Binder variants against a Rhizobium acetyltransferase

An aspartate on a helix of the target, an acetyltransferase from Rhizobium, marked the place where a 90-residue minibinder turned from its second helix into its third. All structures and effects described here were computed by comparing predicted interfaces, and none was measured.

Target sequence: MSDKLFSTRDEPLTSEDLDVCRRVHEALCSGLKMDRSSEEADRLGSLIIELYRQGVHDESQLRLLAGGRRA

Starting binder: MSEAERRRFARRLRARARRLLAKARRLVKRLKKQRKSAKQKGKAQRLIDSFYAQIAFAEEQIDRGVLDPAELVLDIAQKTLQMYEAVVNS

Predicted starting complex, target first:
Amino acid sequence: MSDKLFSTRDEPLTSEDLDVCRRVHEALCSGLKMDRSSEEADRLGSLIIELYRQGVHDESQLRLLAGGRRA
Amino acid sequence: MSEAERRRFARRLRARARRLLAKARRLVKRLKKQRKSAKQKGKAQRLIDSFYAQIAFAEEQIDRGVLDPAELVLDIAQKTLQMYEAVVNS
């Protein structure tokens, strides 16, 4: 019953979900002039996926939160 | 992390992806031999589609040298496959 509420933590990531995460990662790396193979880019990629799993699905919000928290 | 350590890590992640794919192949064959409702078949199809997308994403990240996100997504893929297995065993 309570599992009908807005929990997305247990739902599998679809191709559409992963496309969002990929786009945000690419946009942040490009905008911040970050080398995509760097450790910084690694951490950013993981942060984006974790934020997405927590329910932040909007690309603009993802960019703001991931970009701000890395700083 | 040294270049050599990164290459070893990448090789381990690729091997893990292959093992998950092998397990998925076996589970898909088992499900085909079962009688499941249309609802259960739909759930299983969505799970296996998501699983394959997760594996493909992880392999893409490995090829780009983005290893921590690849490992995280392989963890997710493993859980997705466990959910699929639960449908197979239900």

That aspartate, target D42, met binder V66, L67, D68 and P69. The binder's second helix ran past target P12, S15, L18 and R22, while its third lay across target G45, S46, I49 and R53. Each round made one mutation in the parent sequence, the best design up to that point.

The first round, L72F, seemed to leave predicted affinity far lower. On the binder's third helix, leucine had rested against target S46, I49 and E50, whereas the phenylalanine variant could not be placed with confidence. The rigid ring was probably too bulky for that space.

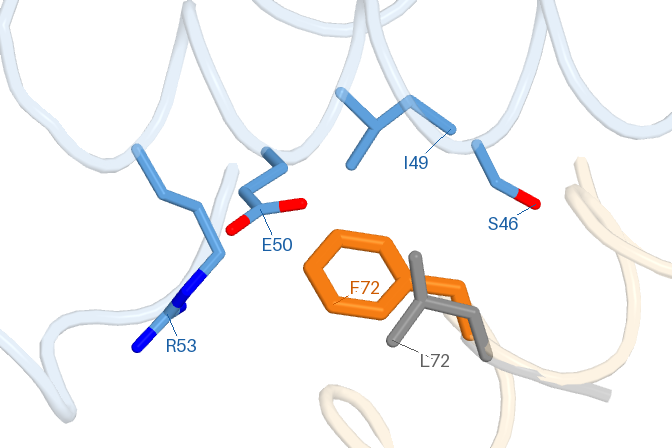
Binder mutation L72F, with the old side chain in gray, the new one in orange and target S46, I49, E50 and R53 in blue. Only one of the repeated predictions is pictured each time, with dashes for its possible hydrogen bonds; the text goes by what most predictions agree on, which may be fewer bonds.

With Q54W, modelled binding appeared greatly diminished. The glutamine, on the second helix, had formed a hydrogen bond to the backbone of target L13, and no reliable binding arrangement emerged with tryptophan. A large indole presumably could not reproduce the geometry of the slender amide.

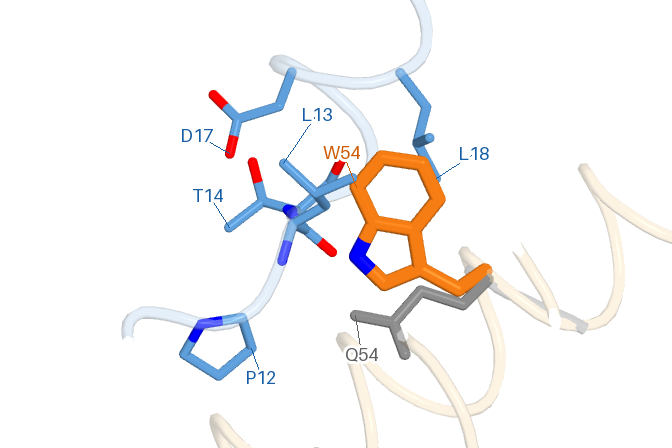
Q54W laid onto the parent's pose, near target P12, L13, T14, D17 and L18.

Swapping in V73K was predicted to make a much weaker binder. This third-helix valine had only grazed target I49, yet lysine left the complex uncertain. Losing so slight a contact explained little, and a long, charged side chain in nonpolar surroundings was the likelier cause.

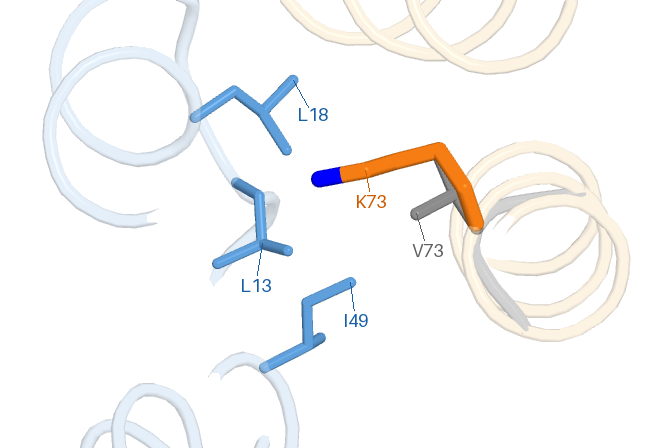
V73K laid onto the parent's pose, with target L13, L18 and I49.

Against L72A, the parent sequence was expected to remain the better binder. Alanine lacked the reach that had brought leucine against target S46, I49 and E50, and the variant had no dependable placement. Together with the phenylalanine result, this suggested a space suited to a medium-sized aliphatic side chain.

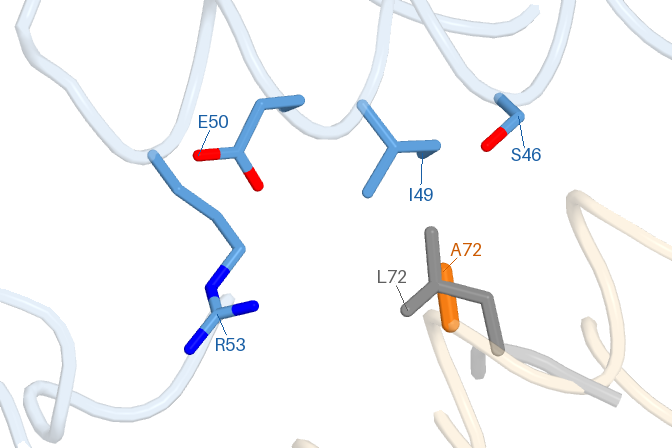
L72A opposite target S46, I49, E50 and R53.

A53W seemed to lower computed affinity sharply. The second-helix alanine had sat against target S15, and with tryptophan the binder's position became unclear. Where a methyl group already reached the target, a double ring probably held the two surfaces apart.

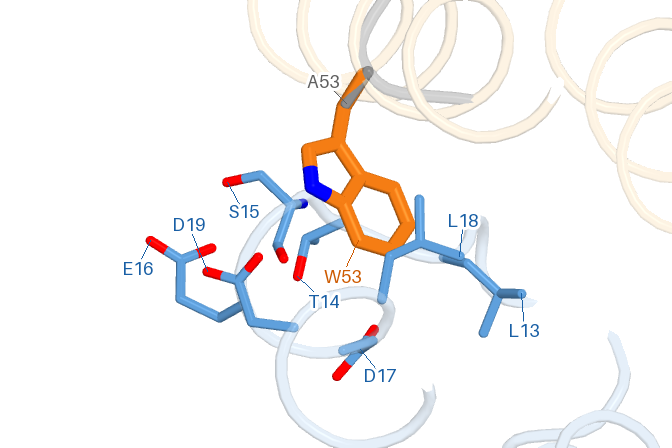
A53W laid onto the parent's pose, beside the target stretch from L13 to D19.

In the presence of D68N, predicted binding appeared enhanced. Near the start of the third helix, the aspartate had pressed against target D42, bringing two negative charges together. Asparagine kept the packing and offered a hydrogen bond in place of the repulsion, which plausibly helped in this particular parent. D68N was carried forward.

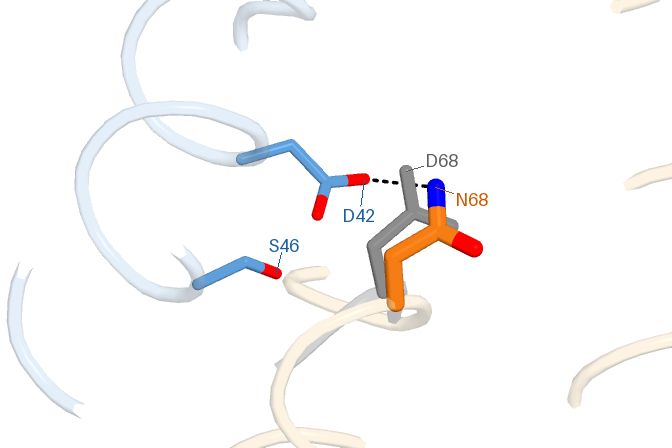
D68N beside target D42 and S46.

Introducing F57Y was predicted to give a much stronger binder. Both rings lay against target L18 and R22 from the second helix, and the one addition was that binder E60 now packed against R22. Tyrosine's hydroxyl may have suited the partly polar surroundings of the arginine, but the contacts did not account for so large a gain. F57Y joined D68N in the parent sequence.

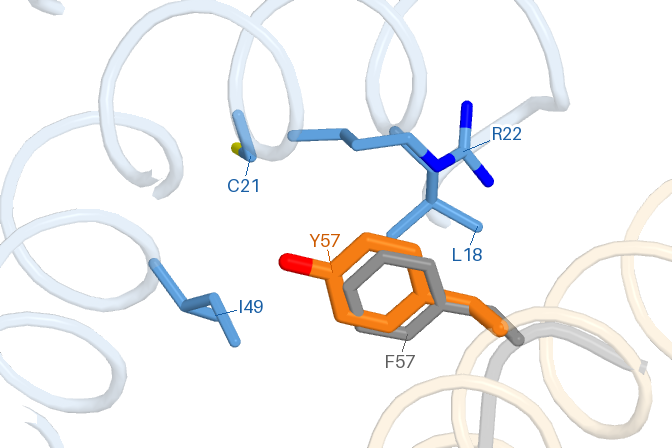
F57Y among target L18, C21, R22 and I49.

When S50F was tried, the parent sequence remained by far the better binder in the predictions. The second-helix serine had just brushed target P12, L13 and T14, and phenylalanine yielded no trustworthy complex. The light contact apparently did not mean that there was room for a ring beside this target loop.

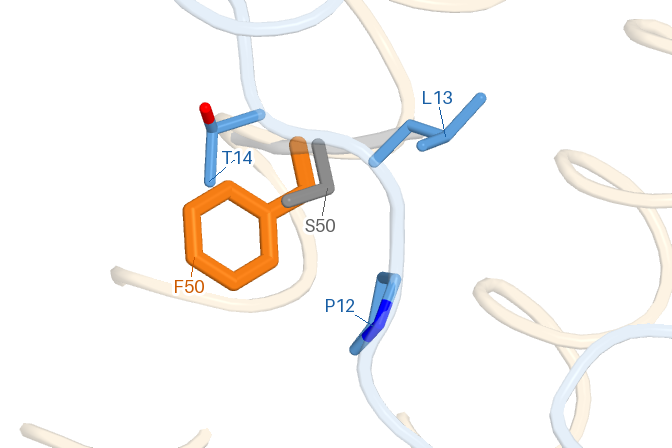
S50F next to target P12, L13 and T14.

A53V appeared to leave modelled affinity much lower. The fit of alanine against target S15 gave way to an uncertain placement, as it had with tryptophan. Even a modest enlargement seemed too much here, and valine's lower preference for helices may have added to the cost.

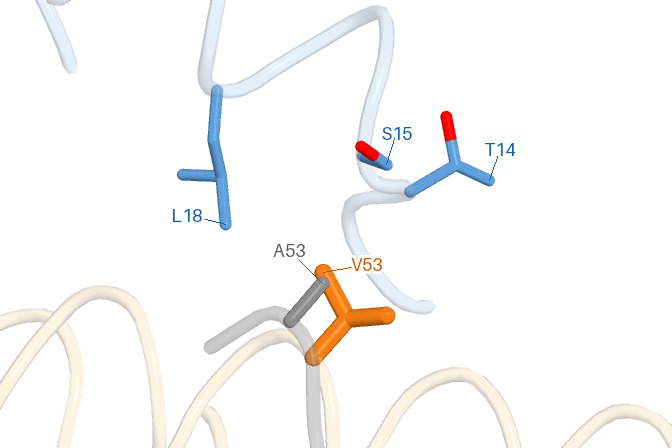
A53V facing target T14, S15 and L18.

With P69L, computed binding appeared greatly enhanced. Proline, early in the third helix, had touched target D42 and G45. Leucine stayed against G45 and made a backbone hydrogen bond to D42, probably through the amide hydrogen that proline lacks. Elsewhere, the backbone of binder R64 bonded to target S37, binder V66 moved from target H25 back to D42, binder I76 regained target L13, and binder E60 lost its packing against target R22. The new bond at position 69 and a nonpolar cover for the glycine may both have contributed. P69L was carried forward.

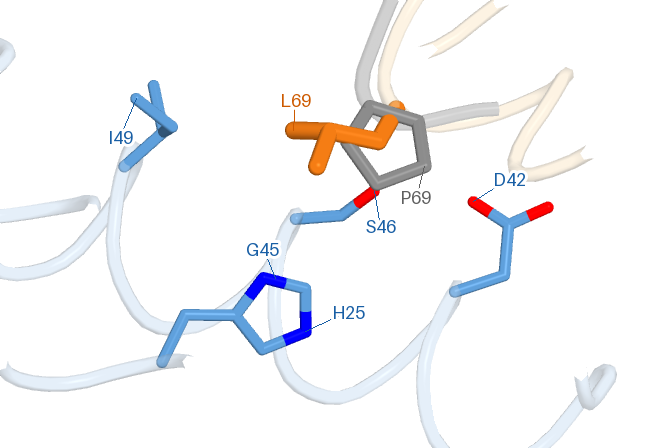
P69L with target H25, D42, G45, S46 and I49.

Restoring the aspartate through N68D was predicted to give an about equally good binder. The side-chain hydrogen bond to target D42 disappeared and the like charges returned, but the backbone bond to D42 persisted, and binder V66 picked up target S37. Asparagine's earlier advantage thus seemed to depend on context, perhaps mattering less once Y57 and L69 were present. The parent sequence kept N68.

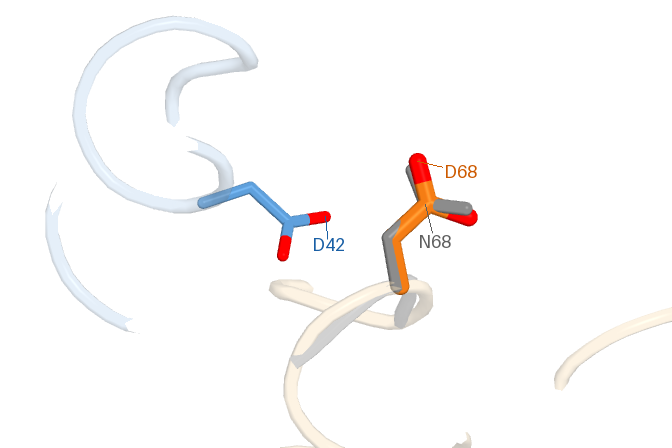
N68D beside target D42.

Compared with L69E, the parent sequence was expected to bind better. Glutamate kept the contacts with target D42 and G45, added a backbone hydrogen bond to S46, and leaned on S46 and I49. Binder Y57 and V73 also reached target I49, and binder E60 packed against target R22, while the bond from binder R64 to target S37 was lost. The cost of partly burying a carboxylate near target D42 probably outweighed the wider contact.

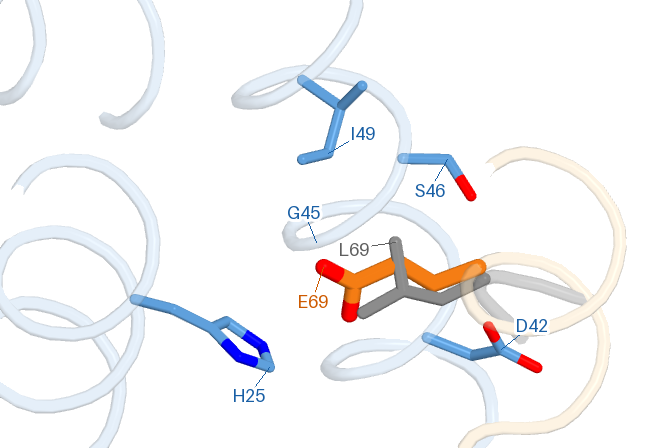
L69E with target H25, D42, G45, S46 and I49.

N68Y seemed to leave predicted affinity about where it was. Tyrosine gave up the side-chain hydrogen bond to target D42 but retained the packing and the backbone bond. As with the return to aspartate, the main chain appeared to do most of the work at this position in this parent, and N68 stayed.

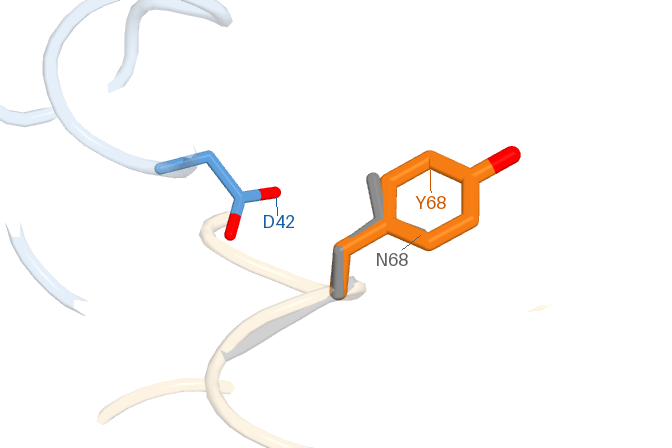
N68Y beside target D42.

In the presence of L69Q, modelled binding appeared diminished. Glutamine preserved the backbone bond to target D42, bonded to the backbone of G45, and lay against G45 and I49. Binder E60 packed against target R22 but came near the like charge of target E26, and binder R64 lost its bond to target S37. Since a neutral amide also fell short of leucine, charge alone was an unlikely explanation, and the position seemed to prefer a nonpolar side chain.

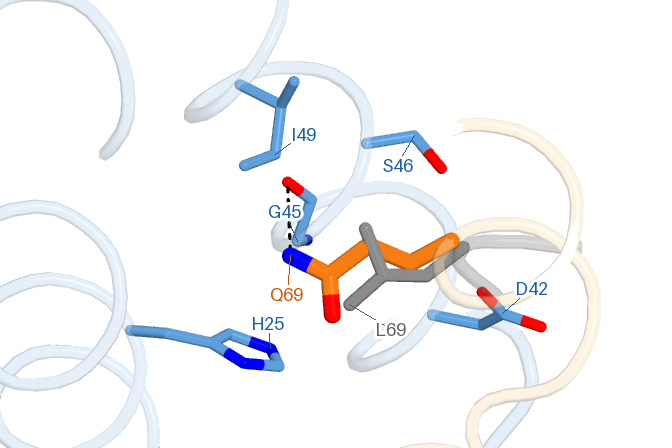
L69Q with target H25, D42, G45, S46 and I49.

Swapping in Y57H was predicted to leave a far weaker binder. Histidine still touched target L18 and R22 and even added a hydrogen bond to R22, so no missing contact explained the drop. Its smaller, more polar ring may have covered the leucine and the arginine's aliphatic stem less well than tyrosine had.

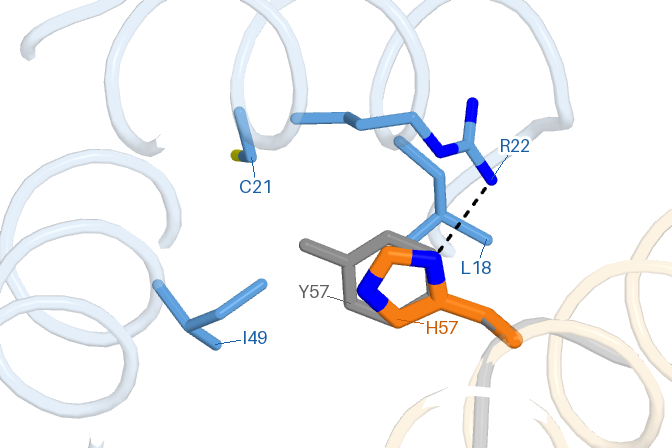
Y57H among target L18, C21, R22 and I49.

With V66S, the parent sequence was roughly matched in computed binding. Serine, in the loop between the second and third helices, rested against target D42 as valine had, although the backbone bond from binder R64 to target S37 disappeared. Neither that bond nor valine's hydrophobic bulk seemed essential, and the mutation was not kept.

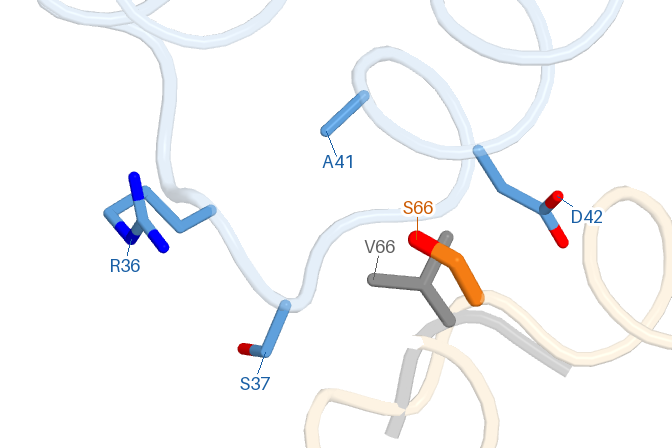
V66S near target R36, S37, A41 and D42.

R64L seemed to leave predicted affinity essentially unchanged. At the end of the second helix, arginine had formed a salt bridge with target E26, packed against target R36 and bonded to its backbone, and used its own backbone to bond to target S37. Leucine only skimmed R36 and S37, while binder E60 packed against target R22 and approached the like charge of E26. The arginine's bonds may have been offset by repulsion from R36, or been worth little in competition with water. R64 was retained.

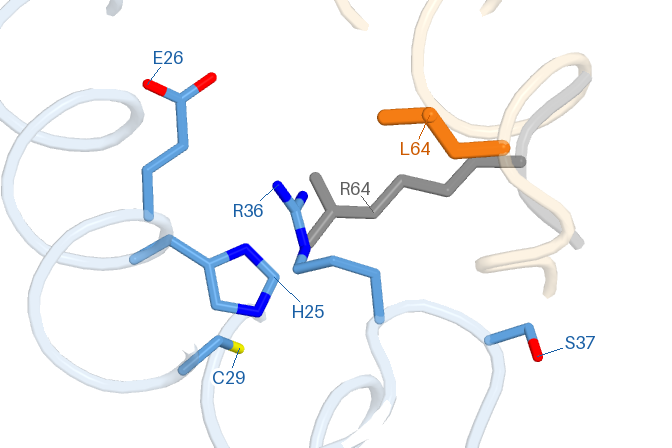
R64L near target H25, E26, C29, R36 and S37.

The best design overall was D68N/F57Y/P69L, which had a confidently modelled interface and was predicted to bind far better than the start.

Final binder: MSEAERRRFARRLRARARRLLAKARRLVKRLKKQRKSAKQKGKAQRLIDSFYAQIAYAEEQIDRGVLNLAELVLDIAQKTLQMYEAVVNS

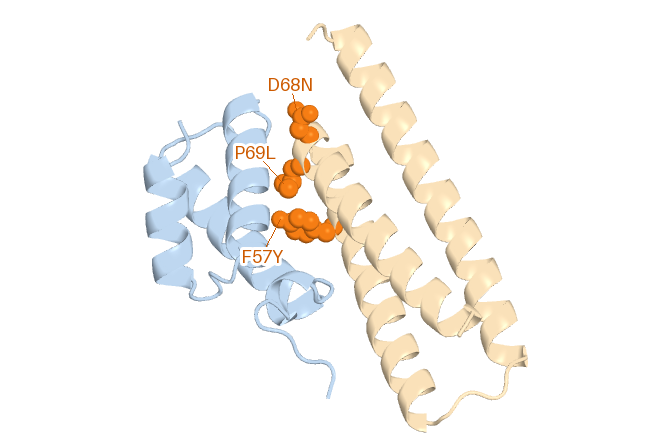
The whole final complex, with the target in pale blue, the binder in pale orange and the side chains changed by D68N/F57Y/P69L as orange spheres.

For this target, the predictions favored tyrosine at binder position 57, over target L18 and R22, and leucine at position 69, covering target G45 with its backbone free to bond to D42. Histidine at the former and glutamate or glutamine at the latter added hydrogen bonds yet fared worse. They also favored keeping binder L72 against target S46, I49 and E50, and binder Q54 within reach of the target L13 backbone. Asparagine was a reasonable choice at position 68, although in the final background that position, like 64 and 66, tolerated the replacements tried. The changes to avoid, by these predictions, were added bulk at binder positions 50 and 53, a large ring at 54 or 72, truncation of L72 and lysine at 73.